Designing a minibinder against an HxlR family transcriptional regulator

A helical protein surface that mixes hydrophobic and charged side chains poses a problem of solvation. Covering its leucines and aromatic rings releases water favorably, but any polar group buried along with them needs a new partner. The site considered here, on an HxlR family transcriptional regulator from Pseudomonadota, is such a surface.

Target sequence: MTEDVRSPPADVFKEACISRRILESLADKWALLLIHRLASGPARTAELRRCIGGISEKMLIQTLRRLERNGFVVRRSFNEVPPRVEYSLTALGASLSEPIRAFDTWVERNIAAVTAAQQAFDGRKD

The starting binder has 65 residues and three helices: SREDEIADDIALGMLGQIAYHLARNGLLPPREVVAELRDMARQARNPVYAKMLRELADEVERENQ

Structure prediction before any mutation:
């Protein structure tokens, strides 16, 4: 493979990093939060918006479209009046359930420490 | 905003776990992932998240040796 020729590890790695490009495609904070919620099962847009505080309806729709375009999410429309629309993870999206669960487990174990650090920071007058 | 900063730390934590998972399963080069995890740790505002990200980087590096 020609790309592993003599490159310095750190500086060239960051600028030419394939890992950075792939991880940046997932780095949309709304996308990660949506994948996290959808790992628990299908959801309608209203449910997703309630679960993800601070997301606007415009941002939610844009993020869902991006996830659908990238193959992580599938949209299903039901014949109802008005039509009901649900989103769910594809097999590719669902493959991320393991690292998402690992993150949830870590948060559960560390929530007191996270909260204390936030309170200490918020108590500063910066 | 403060809420955006908290959401950013949460996103970094989740992205870190995903990066770790991809490196361990041979889907991303471990040395690249170590560098990315350490960069995420520098970006994290809450030191508890930063520590977790550094620990994930150390684990990938150890396994790559």
């Amino acid at each position: 493979m020609t790309e592993d020729v003599r490159s310095p590890p750190a500086d060239v790695f960051k600028e030419a990093c394939i890992s950075r490009r792939i991880l940046e495609s997932l780095a949309d904070k709304w996308a990660l939060l949506l994948i996290h919620r959808l790992a628990s099962g299908p959801a309608r847009t209203a449910e997703l918006r309630r679960c993800i505080g601070g997301i606007s309806e415009k941002m939610l729709i844009q993020t869902l479209r991006r996830l659908e375009r990238n193959g992580f999410v599938v949209r299903r429309s039901f014949n109802e009046v008005p039509p009901r629309v649900e989103y769910s993870l594809t097999a590719l999206g669902a493959s991320l359930s393991e690292p998402i669960r690992a993150f949830d487990t870590w948060v559960e174990r560390n929530i007191a420490a996270v909260t204390a650090a936030q309170q200490a920071f918020d108590g500063r007058k910066d | 905003s403060r809420e955006d900063e908290i959401a950013d730390d949460i996103a970094l934590g989740m992205l870190g776990q995903i990066a770790y998972h991809l490196a361990r399963n041979g889907l991303l080069p471990p040395r690249e992932v170590v560098a990315e995890l350490r960069d995420m740790a520098r970006q994290a505002r809450n030191p508890v998240y930063a520590k977790m990200l550094r620990e994930l980087a150390d684990e990938v590096e150890r396994e790559n040796q």

Nothing here is measured at the bench; every structure and every effect is a computed prediction. Each step makes one or more substitutions in the best binder so far, the incumbent, and is judged against it.

Step 1. Q17I is expected to reduce affinity sharply. In helix 1 of the binder, Q17 lies against target P99 and F103, and with isoleucine there the binder can no longer be placed reliably. Hydrophobic neighbors might seem to invite isoleucine, but its β-branched shape may fit poorly where the flexible glutamine lies.

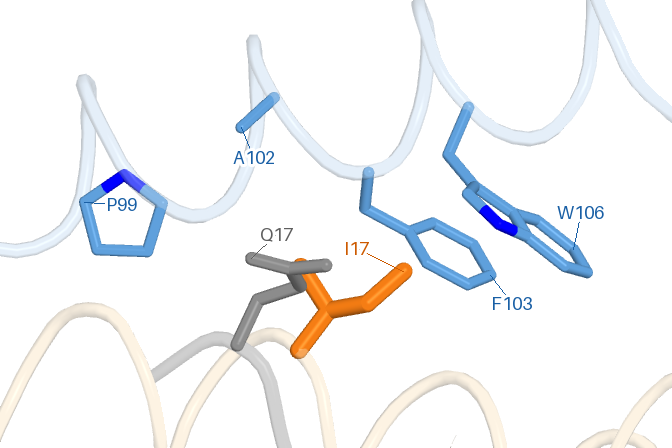
Q17I beside target P99, A102, F103 and W106, with the old side chain gray, the new one orange and the target's residues blue. These views use one predicted model apiece and draw its polar contacts as dashes; the discussion ignores those that don't recur across predictions.

Step 2. E32R with E36R leaves predicted affinity about the same, and the incumbent stays. In helix 2, binder E32 hydrogen bonds to target S19, and binder E36 forms a salt bridge with target R20. The arginines give up both interactions, with only R36 grazing target L23. These polar contacts apparently contribute little overall, perhaps because water competes for them.

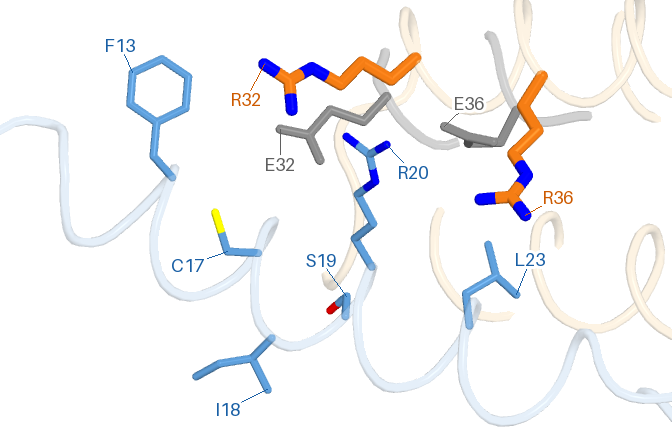
E32R and E36R near target C17, S19, R20 and L23.

Step 3. A large reduction in affinity is expected from Q17P. The glutamine's contacts with target P99 and F103 give way to an uncertain binding arrangement. Proline lacks a backbone amide hydrogen, so it probably distorts helix 1 as well as removing the packing side chain.

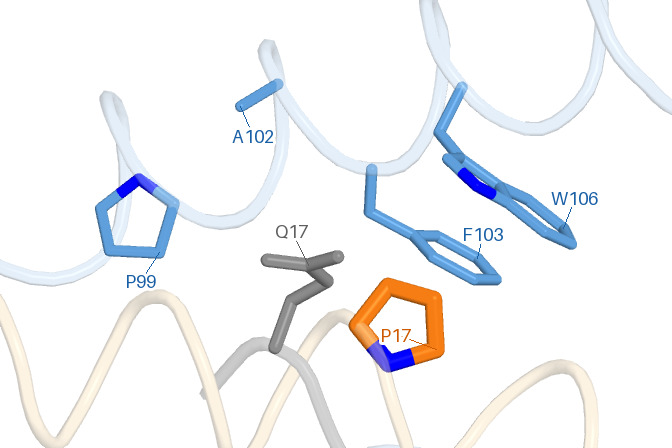
Q17P with target P99, A102, F103 and W106.

Step 4. Q17S is expected to reduce affinity greatly, and it too yields no dependable complex. Serine is polar like glutamine, but probably too short to lie across target P99 and F103. Polarity alone therefore seems insufficient at this position.

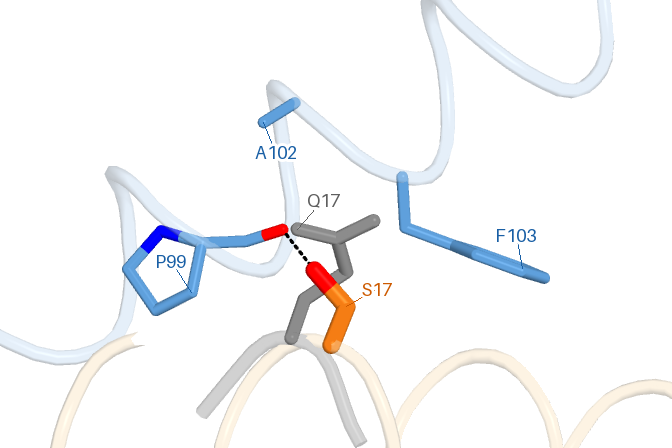
Q17S beside target P99, A102 and F103.

Step 5. With R2A, expected affinity is essentially unchanged, and the substitution is not kept. Binder R2, at the beginning of helix 1, forms a salt bridge with target D122, whereas alanine makes no lasting contact. An ion pair at a helix end may barely repay the cost of ordering and desolvating its partners.

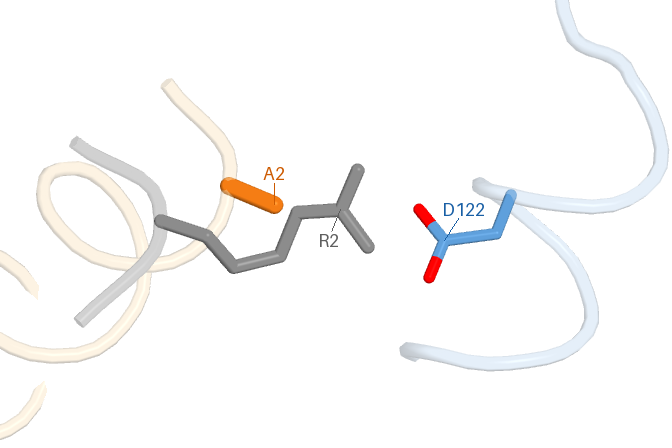
R2A and target D122.

Step 6. L15R is expected to enhance affinity, and the variant becomes the incumbent. The helix 1 leucine rests against target L23, L26 and A27. Arginine still packs against target L23 and adds a hydrogen bond to its backbone, although binder E36 loses its salt bridge with target R20. The gain plausibly reflects arginine's two parts: a hydrocarbon stem that covers nonpolar surface and a tip that can donate to a carbonyl.

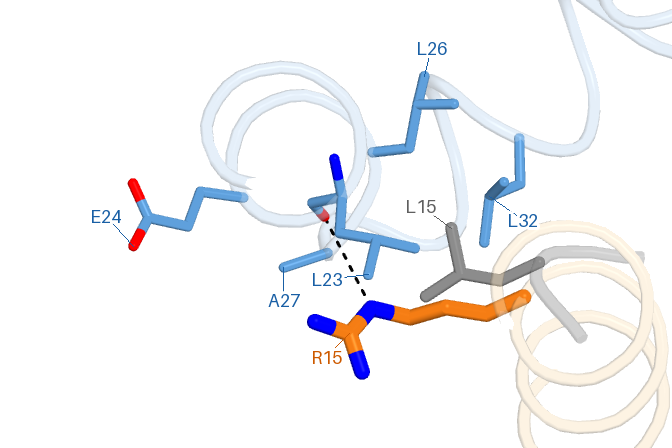
L15R among target L23, E24, L26, A27 and L32.

Step 7. N46G is expected to reduce affinity severely. Binder N46, in the loop before helix 3, hydrogen bonds to the backbone of target V114, and the glycine variant has no well-defined position on the target. Glycine lacks the side-chain amide and may also loosen the start of helix 3.

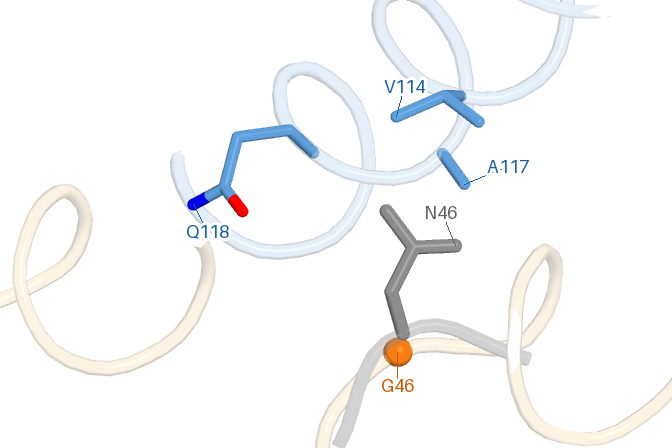
N46G laid onto the earlier design's pose, near target V114, A117 and Q118.

Step 8. Together, R15I and V48I are expected to reduce affinity markedly. In the incumbent, R15 bonds to the backbone of target L23, while V48 in helix 3 nestles against target W106, A113 and V114. The variant gives no trustworthy arrangement to inspect. Loss of a hydrogen bond donor, crowding by the extra carbon at position 48, or both could be responsible.

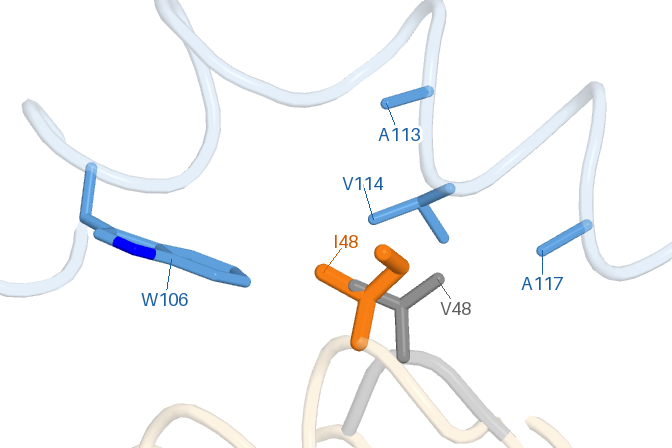
V48I against target W106, A113, V114 and A117.

Step 9. A7Q with I18M is expected to reduce affinity. Binder position 7 only brushes target K29 before and after. Farther along helix 1, methionine keeps isoleucine's contacts with target L96 and P99 and also reaches target L26 and I100. However, binder D4 and D8 lose their salt bridges to target K29. The helix may shift at a net cost, though neither substitution can be blamed alone.

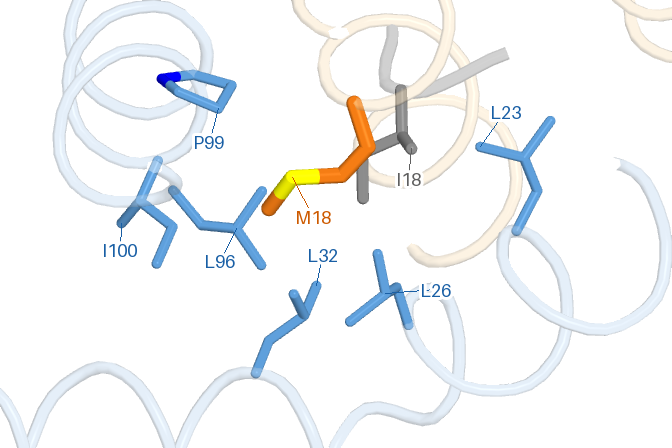
I18M among target L26, L96, P99 and I100.

Step 10. Combining Q17R and I18T brings a steep fall in expected affinity. The original pair covers target L96, P99, A102 and F103, and without it the binder's placement is uncertain. Arginine brings charge toward this nonpolar patch while threonine offers it less hydrocarbon, and either could be costly.

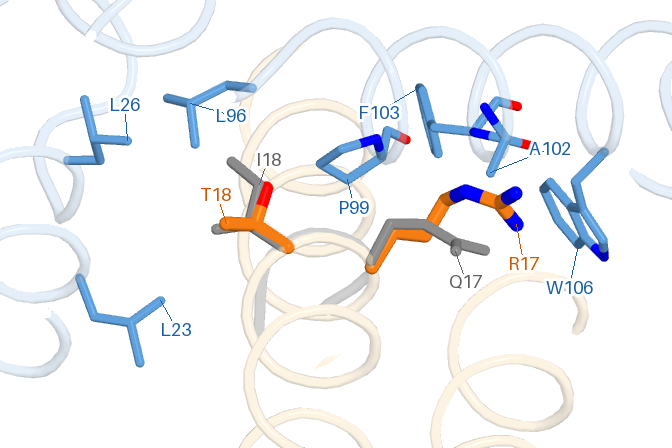
Q17R and I18T laid onto the earlier design's pose, near target L96, P99, A102 and F103.

Step 11. Q17S, now in the binder carrying R15, is expected to reduce affinity greatly. Glutamine here spans target P99, A102 and F103, and serine again leaves the complex unresolved. The gain at binder position 15 evidently cannot compensate for shortening this side chain.

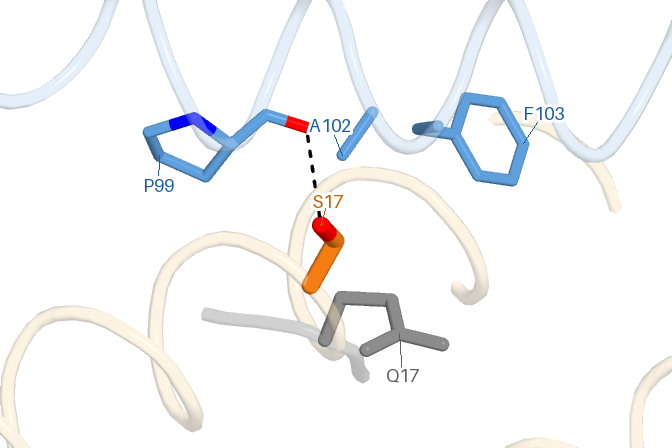
Q17S with target P99, A102 and F103.

Step 12. E3R with I10Y is expected to enhance affinity, and both helix 1 substitutions are carried forward. Binder I10 contacts only target F103. Tyrosine keeps that contact, extends to target L33 and V107, and hydrogen bonds to target H36 and D104. Binder position 3 goes from no stable contact to a glancing one with target G53. The tyrosine's ring and hydroxyl suit this mixed surface, but its contribution is not separated from that of the charge reversal.

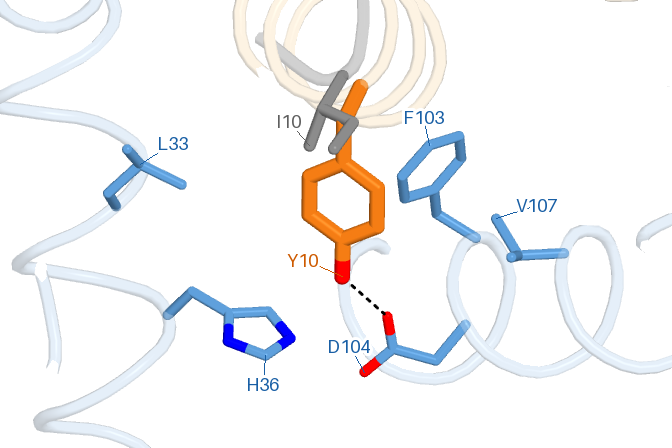
I10Y among target L33, H36, F103, D104 and V107.

Step 13. The pair R2F and R15E is expected to reduce affinity strongly. Phenylalanine forfeits the salt bridge to target D122, a loss tolerated in step 5. Glutamate still lies against target L23 and A27 but cannot donate arginine's hydrogen bond to the backbone, and binder D8 loses its salt bridge with target K29. This suggests trouble at position 15, without excluding an effect of the phenylalanine.

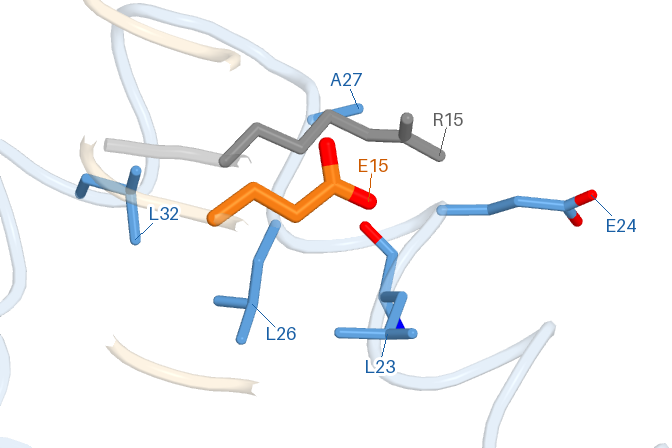
R15E beside target L23, E24, A27 and L32.

Step 14. A7L is expected to enhance affinity and joins the incumbent. Alanine at this helix 1 position makes no persistent contact, whereas leucine lightly touches target K29, L33 and G53. Such faint contacts do not fully explain the gain, though leucine may help shield the edge of the interface from water.

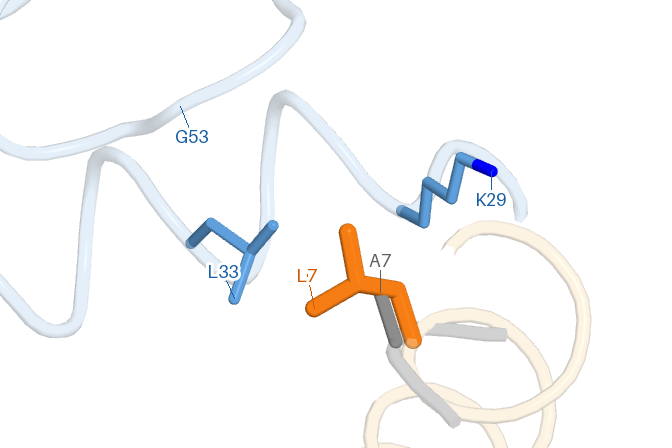
A7L near target K29, L33 and G53.

Step 15. From L27V with M52F, no appreciable change in affinity is expected, so neither is retained. In the loop after helix 1, valine loses leucine's contact with target E15 but preserves the backbone hydrogen bond to target S19. In helix 3, phenylalanine meets target F103 and W106 just as methionine does. Both positions seem to tolerate these hydrophobic replacements, unless opposing effects cancel.

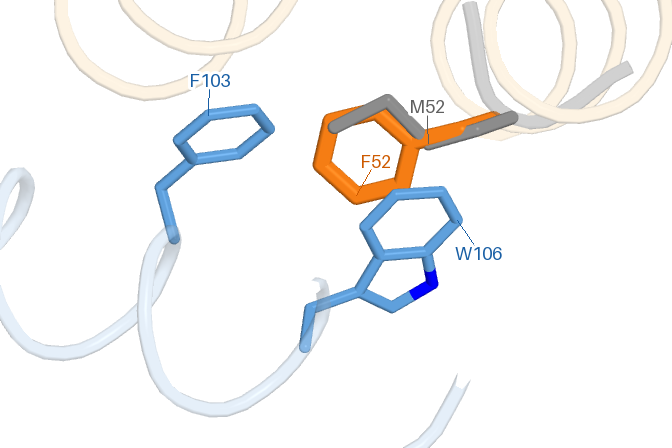
M52F against target F103 and W106.

Step 16. M14R with L27I is expected to reduce affinity. Binder M14, midway along helix 1, fits among target L32, H36, I100 and F103, of which arginine retains only L32 and F103. Binder position 27 trades target E15 and S19 for target L92, and the salt bridge from binder D8 to target K29 disappears. Charge in a largely nonpolar pocket is a plausible cause, but the loop change may also matter.

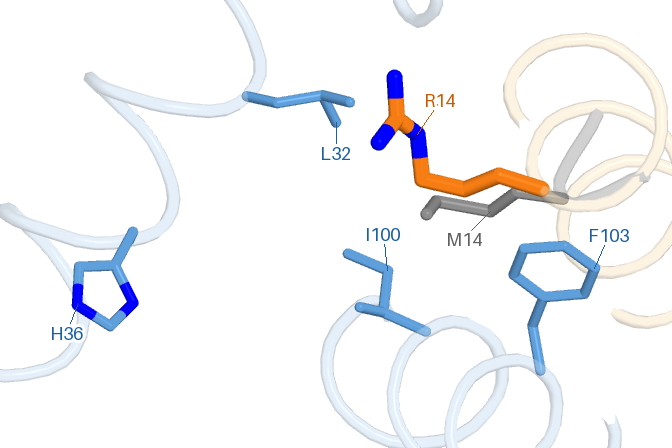
M14R among target L32, H36, I100 and F103.

Step 17. For I18P, the expected reduction in affinity is large. Binder I18 sits against target L26 and P99, while the proline variant cannot be positioned with confidence. As at position 17, proline probably both disrupts helix 1 and removes useful packing.

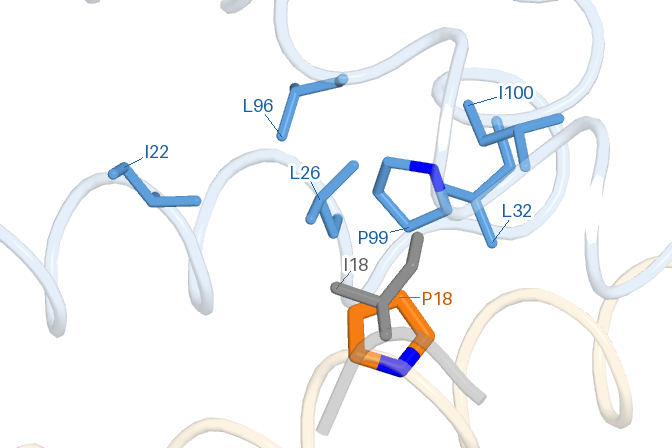
I18P with target L26, L96, P99 and I100.

Step 18. A11M with L28W is expected to reduce affinity sharply. In helix 1, methionine adds target L32 to alanine's contact with target K29. In the loop, tryptophan meets target S19 and L23, as leucine does. Elsewhere, binder D8, Y10 and M14 lose their respective interactions with target K29, L33 and H36. Added bulk at either position may lever helix 1 out of its seat.

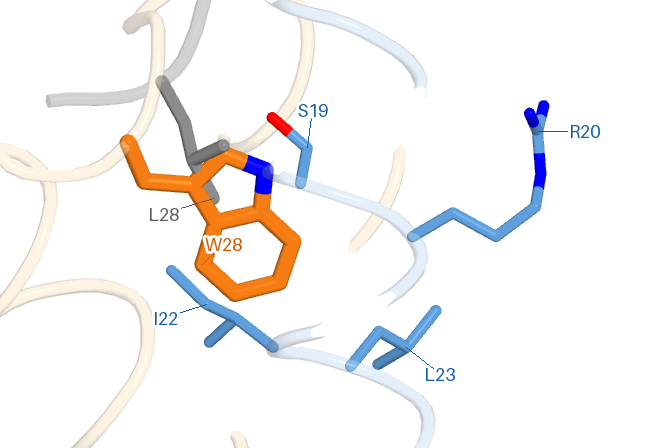
L28W beside target S19, R20, I22 and L23.

The best design is the incumbent from step 14, which carries E3R, A7L, I10Y and L15R and is predicted to bind far better than the starting binder.

Final sequence: SRRDEILDDYALGMRGQIAYHLARNGLLPPREVVAELRDMARQARNPVYAKMLRELADEVERENQ

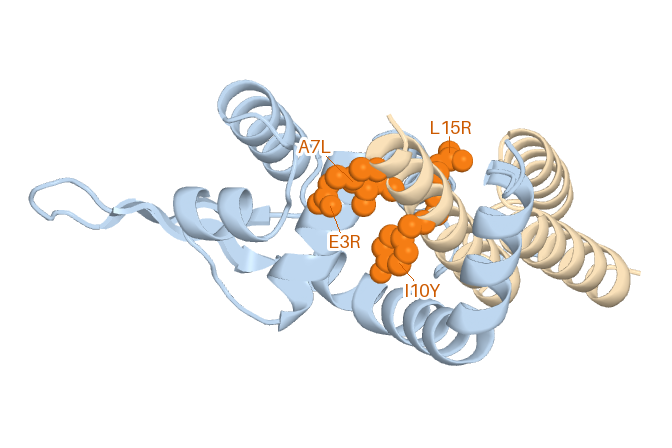
The whole final complex, with the target pale blue, the binder pale orange and the side chains that differ from the start as orange spheres.

The predictions favor a binder whose first helix covers the target's hydrophobic surface and supplies polar partners along its edges. At the center, binder M14 and I18 provide nonpolar packing, while Q17 lies across target P99, A102 and F103 and is preferred to every replacement tried. Binder position 15 favors arginine, which combines packing with a hydrogen bond to the backbone of target L23. Tyrosine at position 10, favored in company with R3, likewise joins packing against target F103 to a hydrogen bond with target D104. Leucine suits position 7 at the rim.

A second contact region uses binder N46 to bond to the backbone of target V114, with binder V48, Y49 and M52 gathered around target W106. The predictions favor keeping that asparagine and these hydrophobic side chains. The charged residues at binder positions 2, 32 and 36 appear less important.

The clearest things to avoid are proline at binder positions 17 and 18, a short or β-branched residue at 17, and glycine at 46. Paired substitutions also caution, less decisively, against positive charge at 14, negative charge at 15, and extra bulk at 11, 28 or 48. Several disfavored variants lose the salt bridge between binder D8 and target K29, so any new contact is best weighed against what it displaces elsewhere.